How does a small protein grip a surface where carboxylates sit among hydrophobic side chains? Covering nonpolar groups is favorable, but a charged or polar group that loses its water needs a new partner. This is the problem posed by a DUF1573 domain-containing protein from a Saprospiraceae bacterium, at a site built from β-strands and nearby loops. All structures and outcomes here are model predictions, not experimental findings.

The target sequence is: MKNLRSLYLFRLLGLVLIAGTFSTGCISAQQTTSGNPASGDVLQFEYTHVSFGPVVKGQTRDTVYHFTNISNEPVQIDLVSACDCTTYTYPEEPIPPGGKGTLAVTFDSSSKEENETLTVDIILKNVNPATGYAYVYQVSYDFDLKLK

The starting minibinder, of 66 residues, is: PEVVYRFYNPDNGIYLEAQYDSRTERYIVYVYFIRKGQRKTLPNLSERQAQRLIYYYRRKYGLEPI

In silico complex, binder last:
Amino acid sequence: MKNLRSLYLFRLLGLVLIAGTFSTGCISAQQTTSGNPASGDVLQFEYTHVSFGPVVKGQTRDTVYHFTNISNEPVQIDLVSACDCTTYTYPEEPIPPGGKGTLAVTFDSSSKEENETLTVDIILKNVNPATGYAYVYQVSYDFDLKLK
Amino acid sequence: PEVVYRFYNPDNGIYLEAQYDSRTERYIVYVYFIRKGQRKTLPNLSERQAQRLIYYYRRKYGLEPI
Repeated sequence: MKNLRSLYLFRLLGLVLIAGTFSTGCISAQQTTSGNPASGDVLQFEYTHVSFGPVVKGQTRDTVYHFTNISNEPVQIDLVSACDCTTYTYPEEPIPPGGKGTLAVTFDSSSKEENETLTVDIILKNVNPATGYAYVYQVSYDFDLKLK
Repeated sequence: PEVVYRFYNPDNGIYLEAQYDSRTERYIVYVYFIRKGQRKTLPNLSERQAQRLIYYYRRKYGLEPI
């Protein structure tokens, strides 16, 4: 009876040491890789393009682009540049590492005469150390214009 | 406001104009897509923001001073 208890205690100590080293290392490495930008991937968008389909001239359409800060530093949007037909809202405060943000966009079709694909440029305050320039991301949308 | 920069590419018909308002010490940048009849307007810019934006669009669209 006493020898069986000693044998189980010896096995439990050995298993804990092995399991602790392998499991912790693998999980930490993956999470570190996703949050550690190397050369230019600071934001990750769920999608970068929206198709509105049919839009009657004079109508508006709304959409939201979702992104995550996948870097290990705070990220802040400096400027958003879009067509005068596009209005937008974005977080002005810094987004922490692993934090999420949105770019809300409204398209006003009143000035449009044909089908188009329109881009929205997102310029960060953050500078890419490889180039010395700000990070820039693009999202886009298209529409099928109906005149009546 | 006073126009301080003009850039153009005749090959694609894209024109950029930067204006400066000495009262507010702020810039406004217009980007005209002449063939599409489309404009981008970026108001209330610092000098640093205007220079970043001008540099970005000059490279993107091949715009040269006029």

The binder's fourth strand, from Gln38 to Leu42, lies along target residues Ser81 to Asp84, with a backbone hydrogen bond joining binder Arg39 to target Asp84. Its helix meets target Asp78, Leu79, Ile123, Tyr133 and Val136. Strand and helix converge on target Asp121, which is surrounded by binder Lys40, Tyr56, Tyr57 and Lys60.

Each trial alters the running best, and its substitutions carry forward only if the variant does better. All substitutions are in the binder, and every residue numbered above 66 belongs to the target.

Trial 1 combines Lys40Leu with Arg48Ala and is predicted to impair binding. On the strand, leucine keeps the contact with target Ala82 and adds Cys83, but cannot replace the lysine's salt bridge to Asp121. On the helix, alanine gives up the bridge to Asp78. Lost charge pairing is a likely cause, though the substitutions cannot be judged separately.

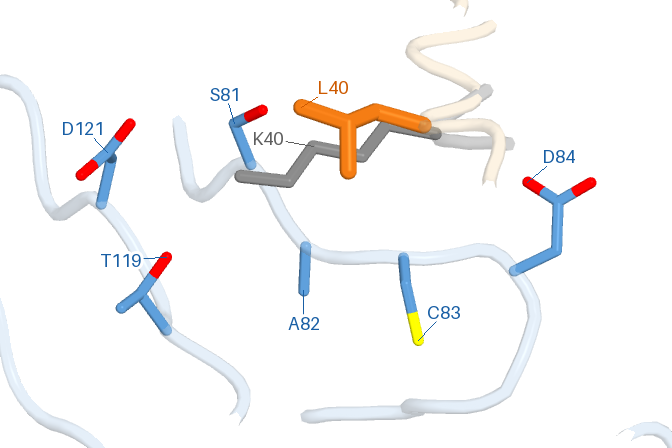
Lys40Leu near target Ala82, Cys83 and Asp121, with the old side chain gray, the new one orange and target residues blue. In every panel, a dashed line is a polar contact in that particular model; the text goes by what most predictions agree on, which may be fewer bonds.

In trial 2, Leu45Asn is expected to reduce affinity greatly. This loop leucine only grazes target Leu79, yet the variant cannot be placed reliably on the target. So light a contact does not explain so large a loss.

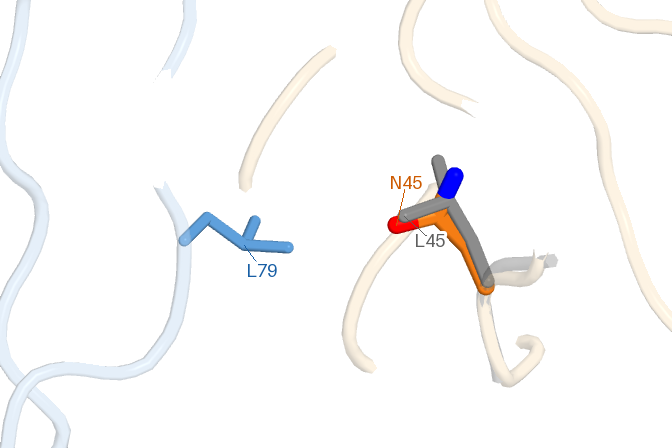
Leu45Asn beside target Leu79, with the variant laid onto the earlier pose.

Trial 3, Gln49Val with Arg52Gln, is predicted to impair binding severely. Both helix positions lose their polar links to target Asp78. Val49 also leaves Leu79, while Gln52 rests against Tyr133. The binder shifts, and its strand loses backbone hydrogen bonding to Asp84, so the disturbance reaches well beyond the helix.

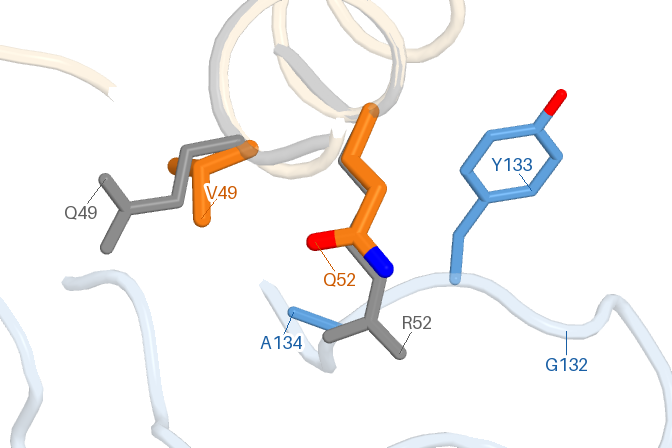
Arg52Gln and Gln49Val with target Gly132, Tyr133 and Ala134, the old binder laid onto the new pose.

Tyr56Trp, in trial 4, is expected to reduce affinity sharply. The helix tyrosine hydrogen-bonds to target Asp121 and lies against Asp121, Ile123 and Val136. Tryptophan retains only Val136, which suggests that a larger ring is a poor exchange for a well-placed phenol.

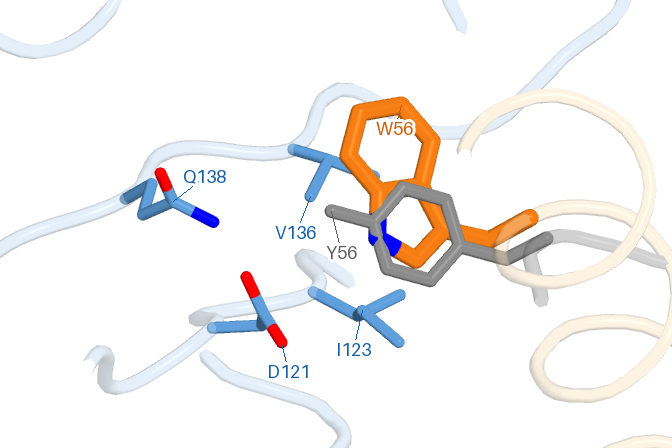
Tyr56Trp among target Asp121, Ile123, Val136 and Gln138.

Trial 5 makes Leu42Tyr, which is predicted to impair binding greatly. The strand leucine sits against target Ser81, whereas the tyrosine variant has no dependable bound arrangement. The ring may be too bulky for this spot.

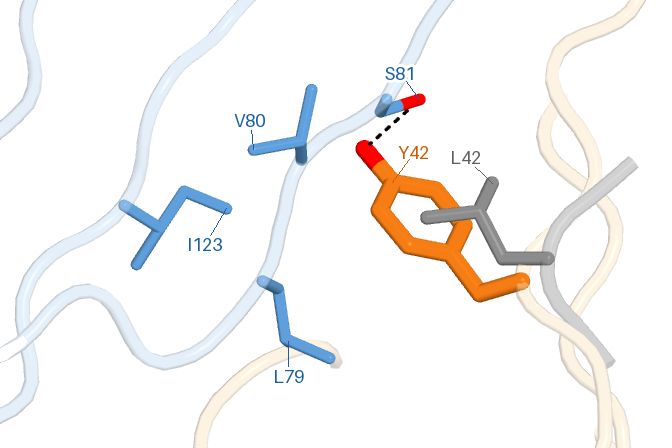
Leu42Tyr near target Leu79, Val80, Ser81 and Ile123.

In trial 6, Arg52Thr is predicted to improve binding, and it enters the running best. Arginine forms a salt bridge with target Asp78 and a hydrogen bond to the Leu124 backbone; threonine merely brushes Ile123 and Ala134. The contacts do not explain the gain. Possibly the long arginine costs more to immobilize and desolvate than its bonds repay.

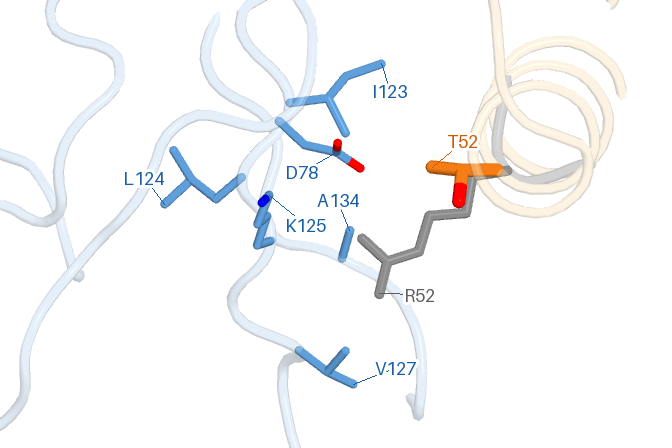
Arg52Thr with target Asp78, Ile123, Leu124 and Ala134.

Trial 7 pairs Gln38Leu with Leu42Tyr and is expected to reduce affinity greatly. Leu38 loses the glutamine's hydrogen bond to target Glu116 and its contact with Cys83. Tyr42 reaches Leu79 and hydrogen-bonds to Asp121, but the binder moves and Arg39 loses its bonds to Asp84. An attractive new contact can come with losses elsewhere.

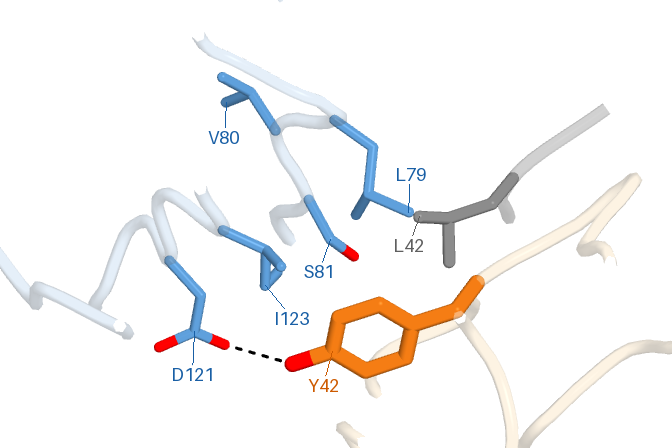
Leu42Tyr with target Leu79, Ser81 and Asp121.

Leu45Ala and Lys60Arg, together in trial 8, are predicted to impair binding. Alanine removes the loop's light touch on target Leu79. Arginine preserves the helix's positive charge but not the salt bridge, only skimming Asp121 and Gln138. Either substitution could be responsible, since position 45 is already sensitive in trial 2.

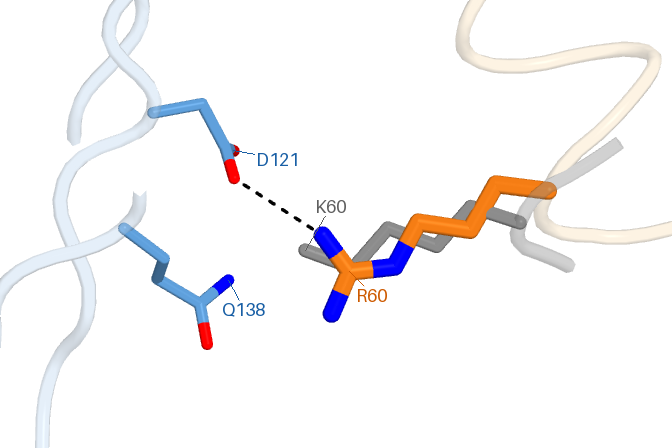
Lys60Arg near target Asp121 and Gln138.

Trial 9, Asn12Thr, leaves predicted binding about the same. Neither residue at this loop position makes lasting contact with the target, which fits the outcome. The substitution is not kept.

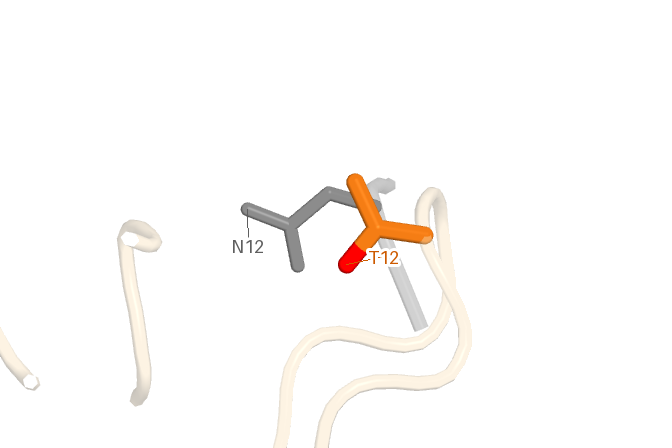
Asn12Thr, with no target residue close enough to be drawn.

In trial 10, Tyr56Gln with Lys60Ser is expected to reduce affinity severely. Both helix positions let go of target Asp121. Glutamine makes only glancing contact with Tyr133, Ala134 and Val136, serine finds no stable partner, and the binder shifts. Removing aromatic packing and polar bonds together probably leaves this end of the helix poorly anchored.

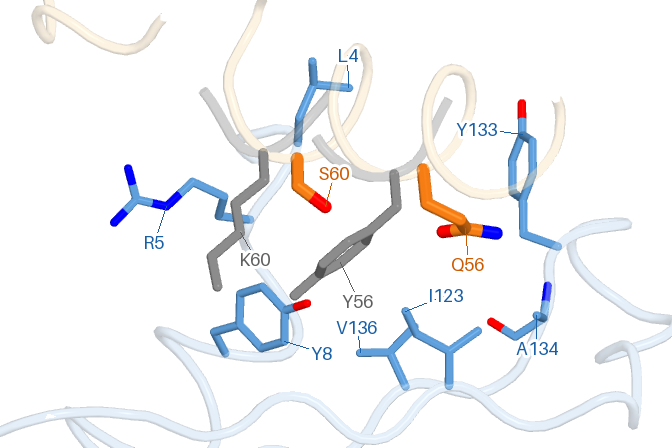
Tyr56Gln and Lys60Ser with target residues including Ile123, Tyr133, Ala134 and Val136.

Trial 11 introduces Lys40Pro and is predicted to impair binding. The salt bridge to target Asp121 disappears and contact with Ala82 fades. The binder also moves, breaking the bonds from Arg39 to Asp84. Proline lacks a backbone NH and suits strands poorly, but like Leu40 it also lacks charge, which may be their shared weakness.

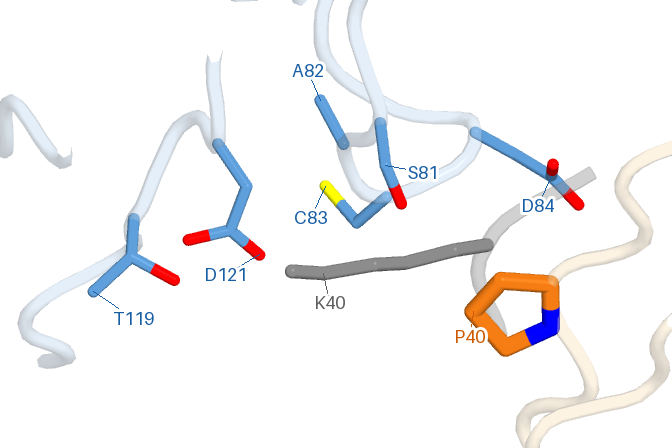
Lys40Pro near target Ala82, Asp84 and Asp121.

Tyr57Arg, in trial 12, is expected to reduce affinity greatly. The helix tyrosine rests on target Ser81 and hydrogen-bonds to Ser81 and Asp121. Arginine still bonds to Ser81 and forms a salt bridge with Asp121, yet the binder shifts, losing links from Thr41 to Asp84, Arg48 to Asp78 and Leu53 to Leu79. Complementary charge apparently cannot replace the ring's shape.

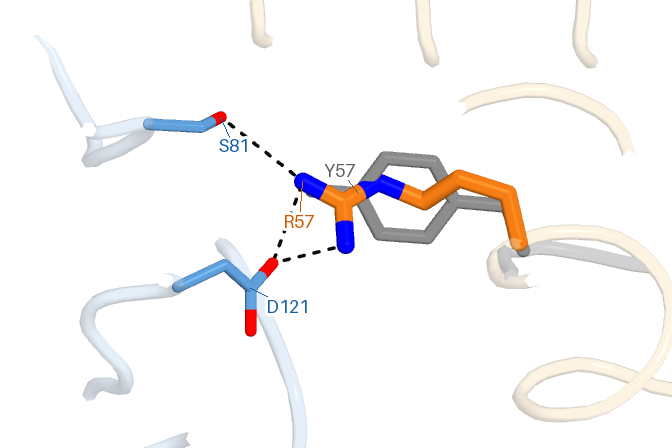
Tyr57Arg with target Ser81 and Asp121, the old binder laid onto the new pose.

Trial 13 joins Leu42Tyr to Tyr56Phe and is predicted to impair binding severely. Lacking the hydroxyl, Phe56 leaves target Asp121 and lies against Val136 and Gln138. Tyr42 bonds to Asp121 instead, and again the binder shifts and Arg39 loses its bonds to Asp84. Because Leu42Tyr is damaging alone, this trial cannot establish what the hydroxyl of Tyr56 is worth.

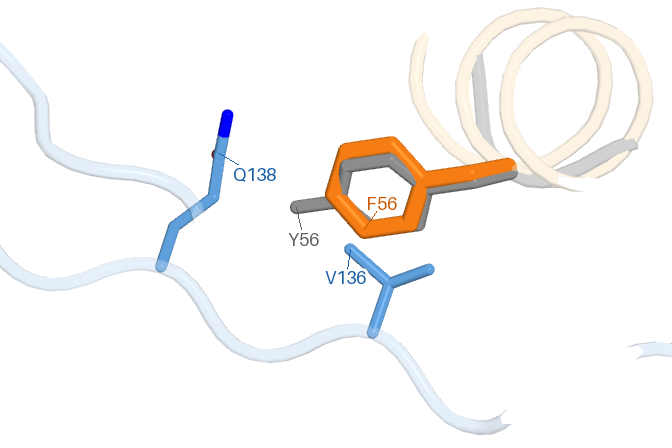
Tyr56Phe with target Val136 and Gln138, the old binder laid onto the new pose.

In trial 14, Thr41Tyr with Gln49Met is expected to reduce affinity sharply. The strand threonine's hydrogen bonds to target Asp84 give way to a faint contact with Ala82. On the helix, methionine lies against Asp78, Leu79 and Ile123 but loses the glutamine's hydrogen bond to Asp78. The added packing seems not to repay the lost polar bonds.

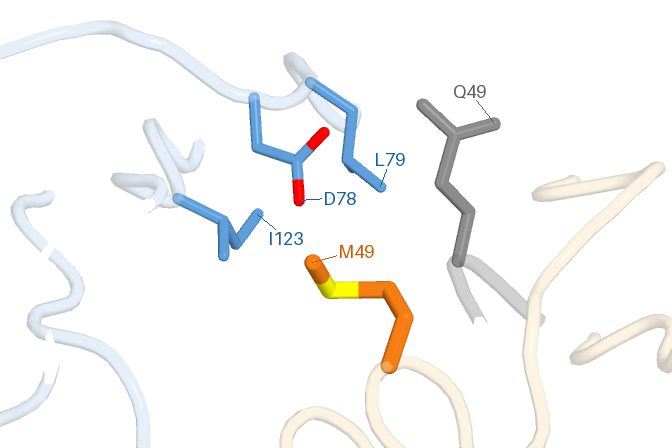
Gln49Met beside target Asp78, Leu79 and Ile123.

Trial 15, Tyr57Leu, is predicted to impair binding. Leucine cannot hydrogen-bond through its side chain to target Ser81 or Asp121, and it scarcely reaches Ser81. Taken with Tyr57Arg, this suggests that the position benefits from a ring and a polar tip together.

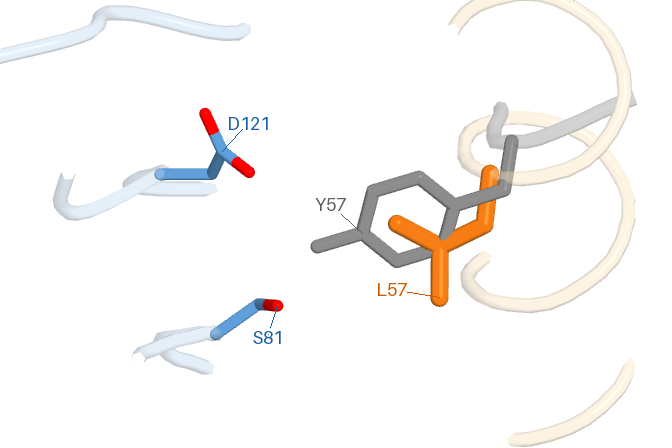
Tyr57Leu near target Ser81 and Asp121.

With Lys36Ala and Arg39Ala in trial 16, expected affinity is essentially unchanged, and neither is kept. The loop's Lys36 has no stable contact to lose, but Arg39 gives up its salt bridge and backbone bond to target Asp84, and Thr41 also lets go. In the shifted complex, binder Lys40 gains contacts with Ser81 and Thr119, which may compensate.

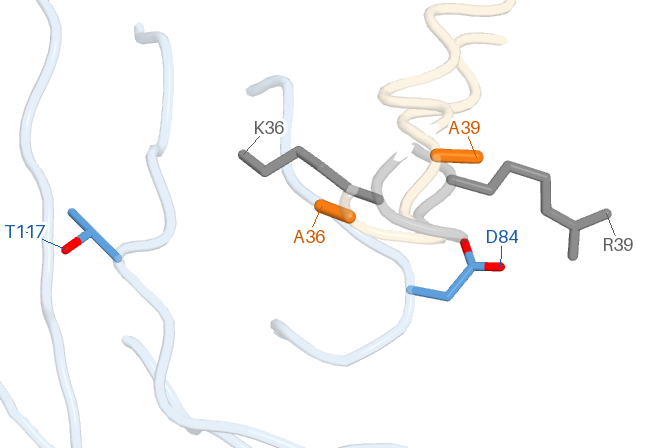
Arg39Ala and Lys36Ala with target Asp84 and Thr117.

Trial 17 combines Lys36Ser with Lys60Glu and is expected to enhance affinity. Ser36 lightly touches target Glu114 and Glu116. Position 60 trades its salt bridge with Asp121 for a hydrogen bond to Gln138, while binder Lys40 gains bonds to Thr119 and Arg48 loses its bridge to Asp78. The rearranged polar network may fit better, though neither substitution can take sole credit. Both join Thr52 in the running best.

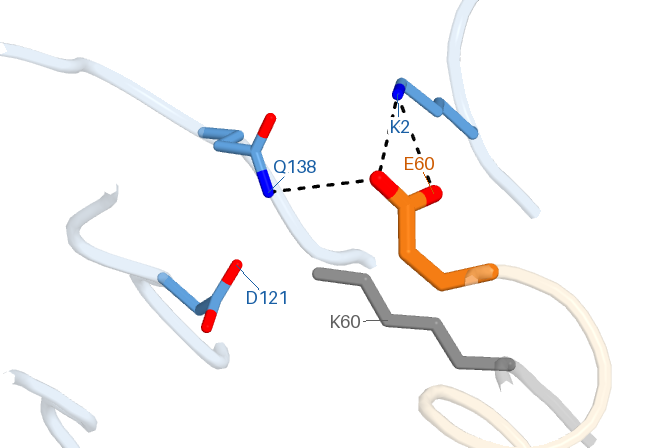
Lys60Glu with target Lys2, Asp121 and Gln138.

In trial 18, Gln49Val with Glu60Asp is predicted to impair binding greatly. Valine keeps contact with target Leu79 but cannot hydrogen-bond to Asp78, and aspartate, one methylene shorter than glutamate, no longer reaches Gln138. The binder shifts and loses bonds to Asp84. Reach may matter at both helix positions, but their effects are not separated.

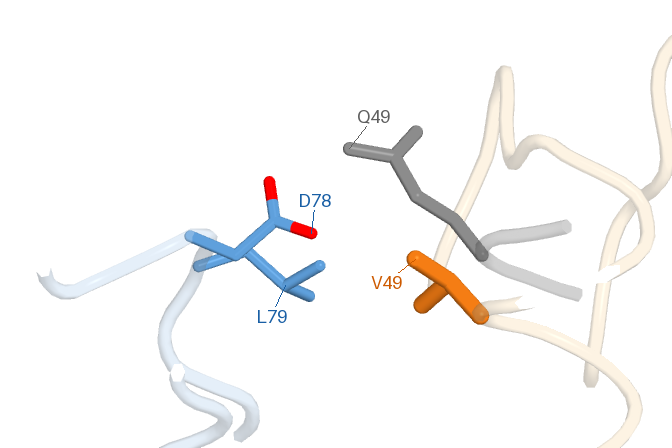
Gln49Val beside target Asp78 and Leu79.

Trial 19, Arg6Gln with Leu42Asn, is predicted to improve binding, and both substitutions are kept. Binder position 6, on the first strand, has no lasting target contact before or after. Asn42 stays against target Ser81 and adds a hydrogen bond to it. An amide of roughly leucine's size plausibly suits this polar spot, although a contribution from Gln6 cannot be excluded.

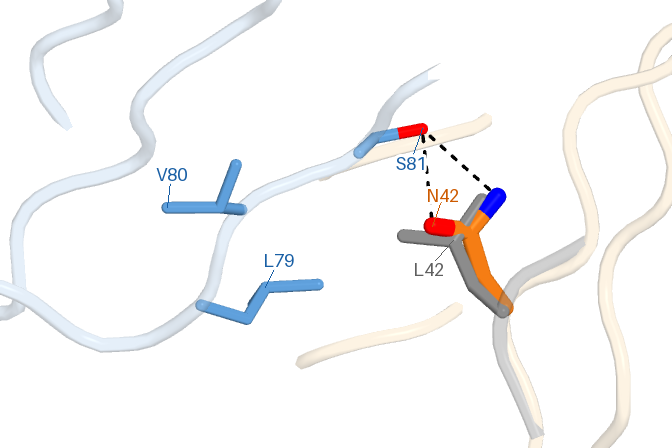
Leu42Asn with target Leu79, Val80 and Ser81, the old binder laid onto the new pose.

The best design overall carries Arg6Gln, Lys36Ser, Leu42Asn, Arg52Thr and Lys60Glu, and is predicted to bind far better than the start.

Its sequence is: PEVVYQFYNPDNGIYLEAQYDSRTERYIVYVYFIRSGQRKTNPNLSERQAQTLIYYYRREYGLEPI

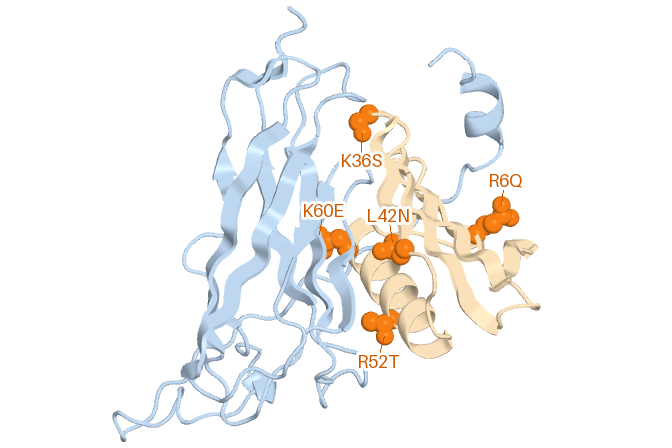
The whole final complex, with the target pale blue, the binder pale orange and the side chains that differ from the start as orange spheres.

The predictions favor a binder that surrounds target Asp121 with a lysine at position 40 and tyrosines at 56 and 57. On the binder's strand, they favor Thr41 bonding to target Asp84 and a compact amide at 42 facing Ser81. On the helix, the favored design has Gln49 bonding to Asp78, a hydrophobic Leu53 covering Leu79 and Ile123, a small threonine at 52, and a glutamate at 60 long enough to reach Gln138. The preferences at 41, 49 and 60, and for asparagine at 42, rest on paired substitutions, and Leu53 is untested.

The predictions argue against a bulky ring at 42, proline at 40, replacing either anchoring tyrosine, or treating Leu45 as expendable. Despite the site's acidic residues, they do not consistently reward salt bridges. They favor side chains whose size and reach supply a polar partner while strand and helix stay seated together.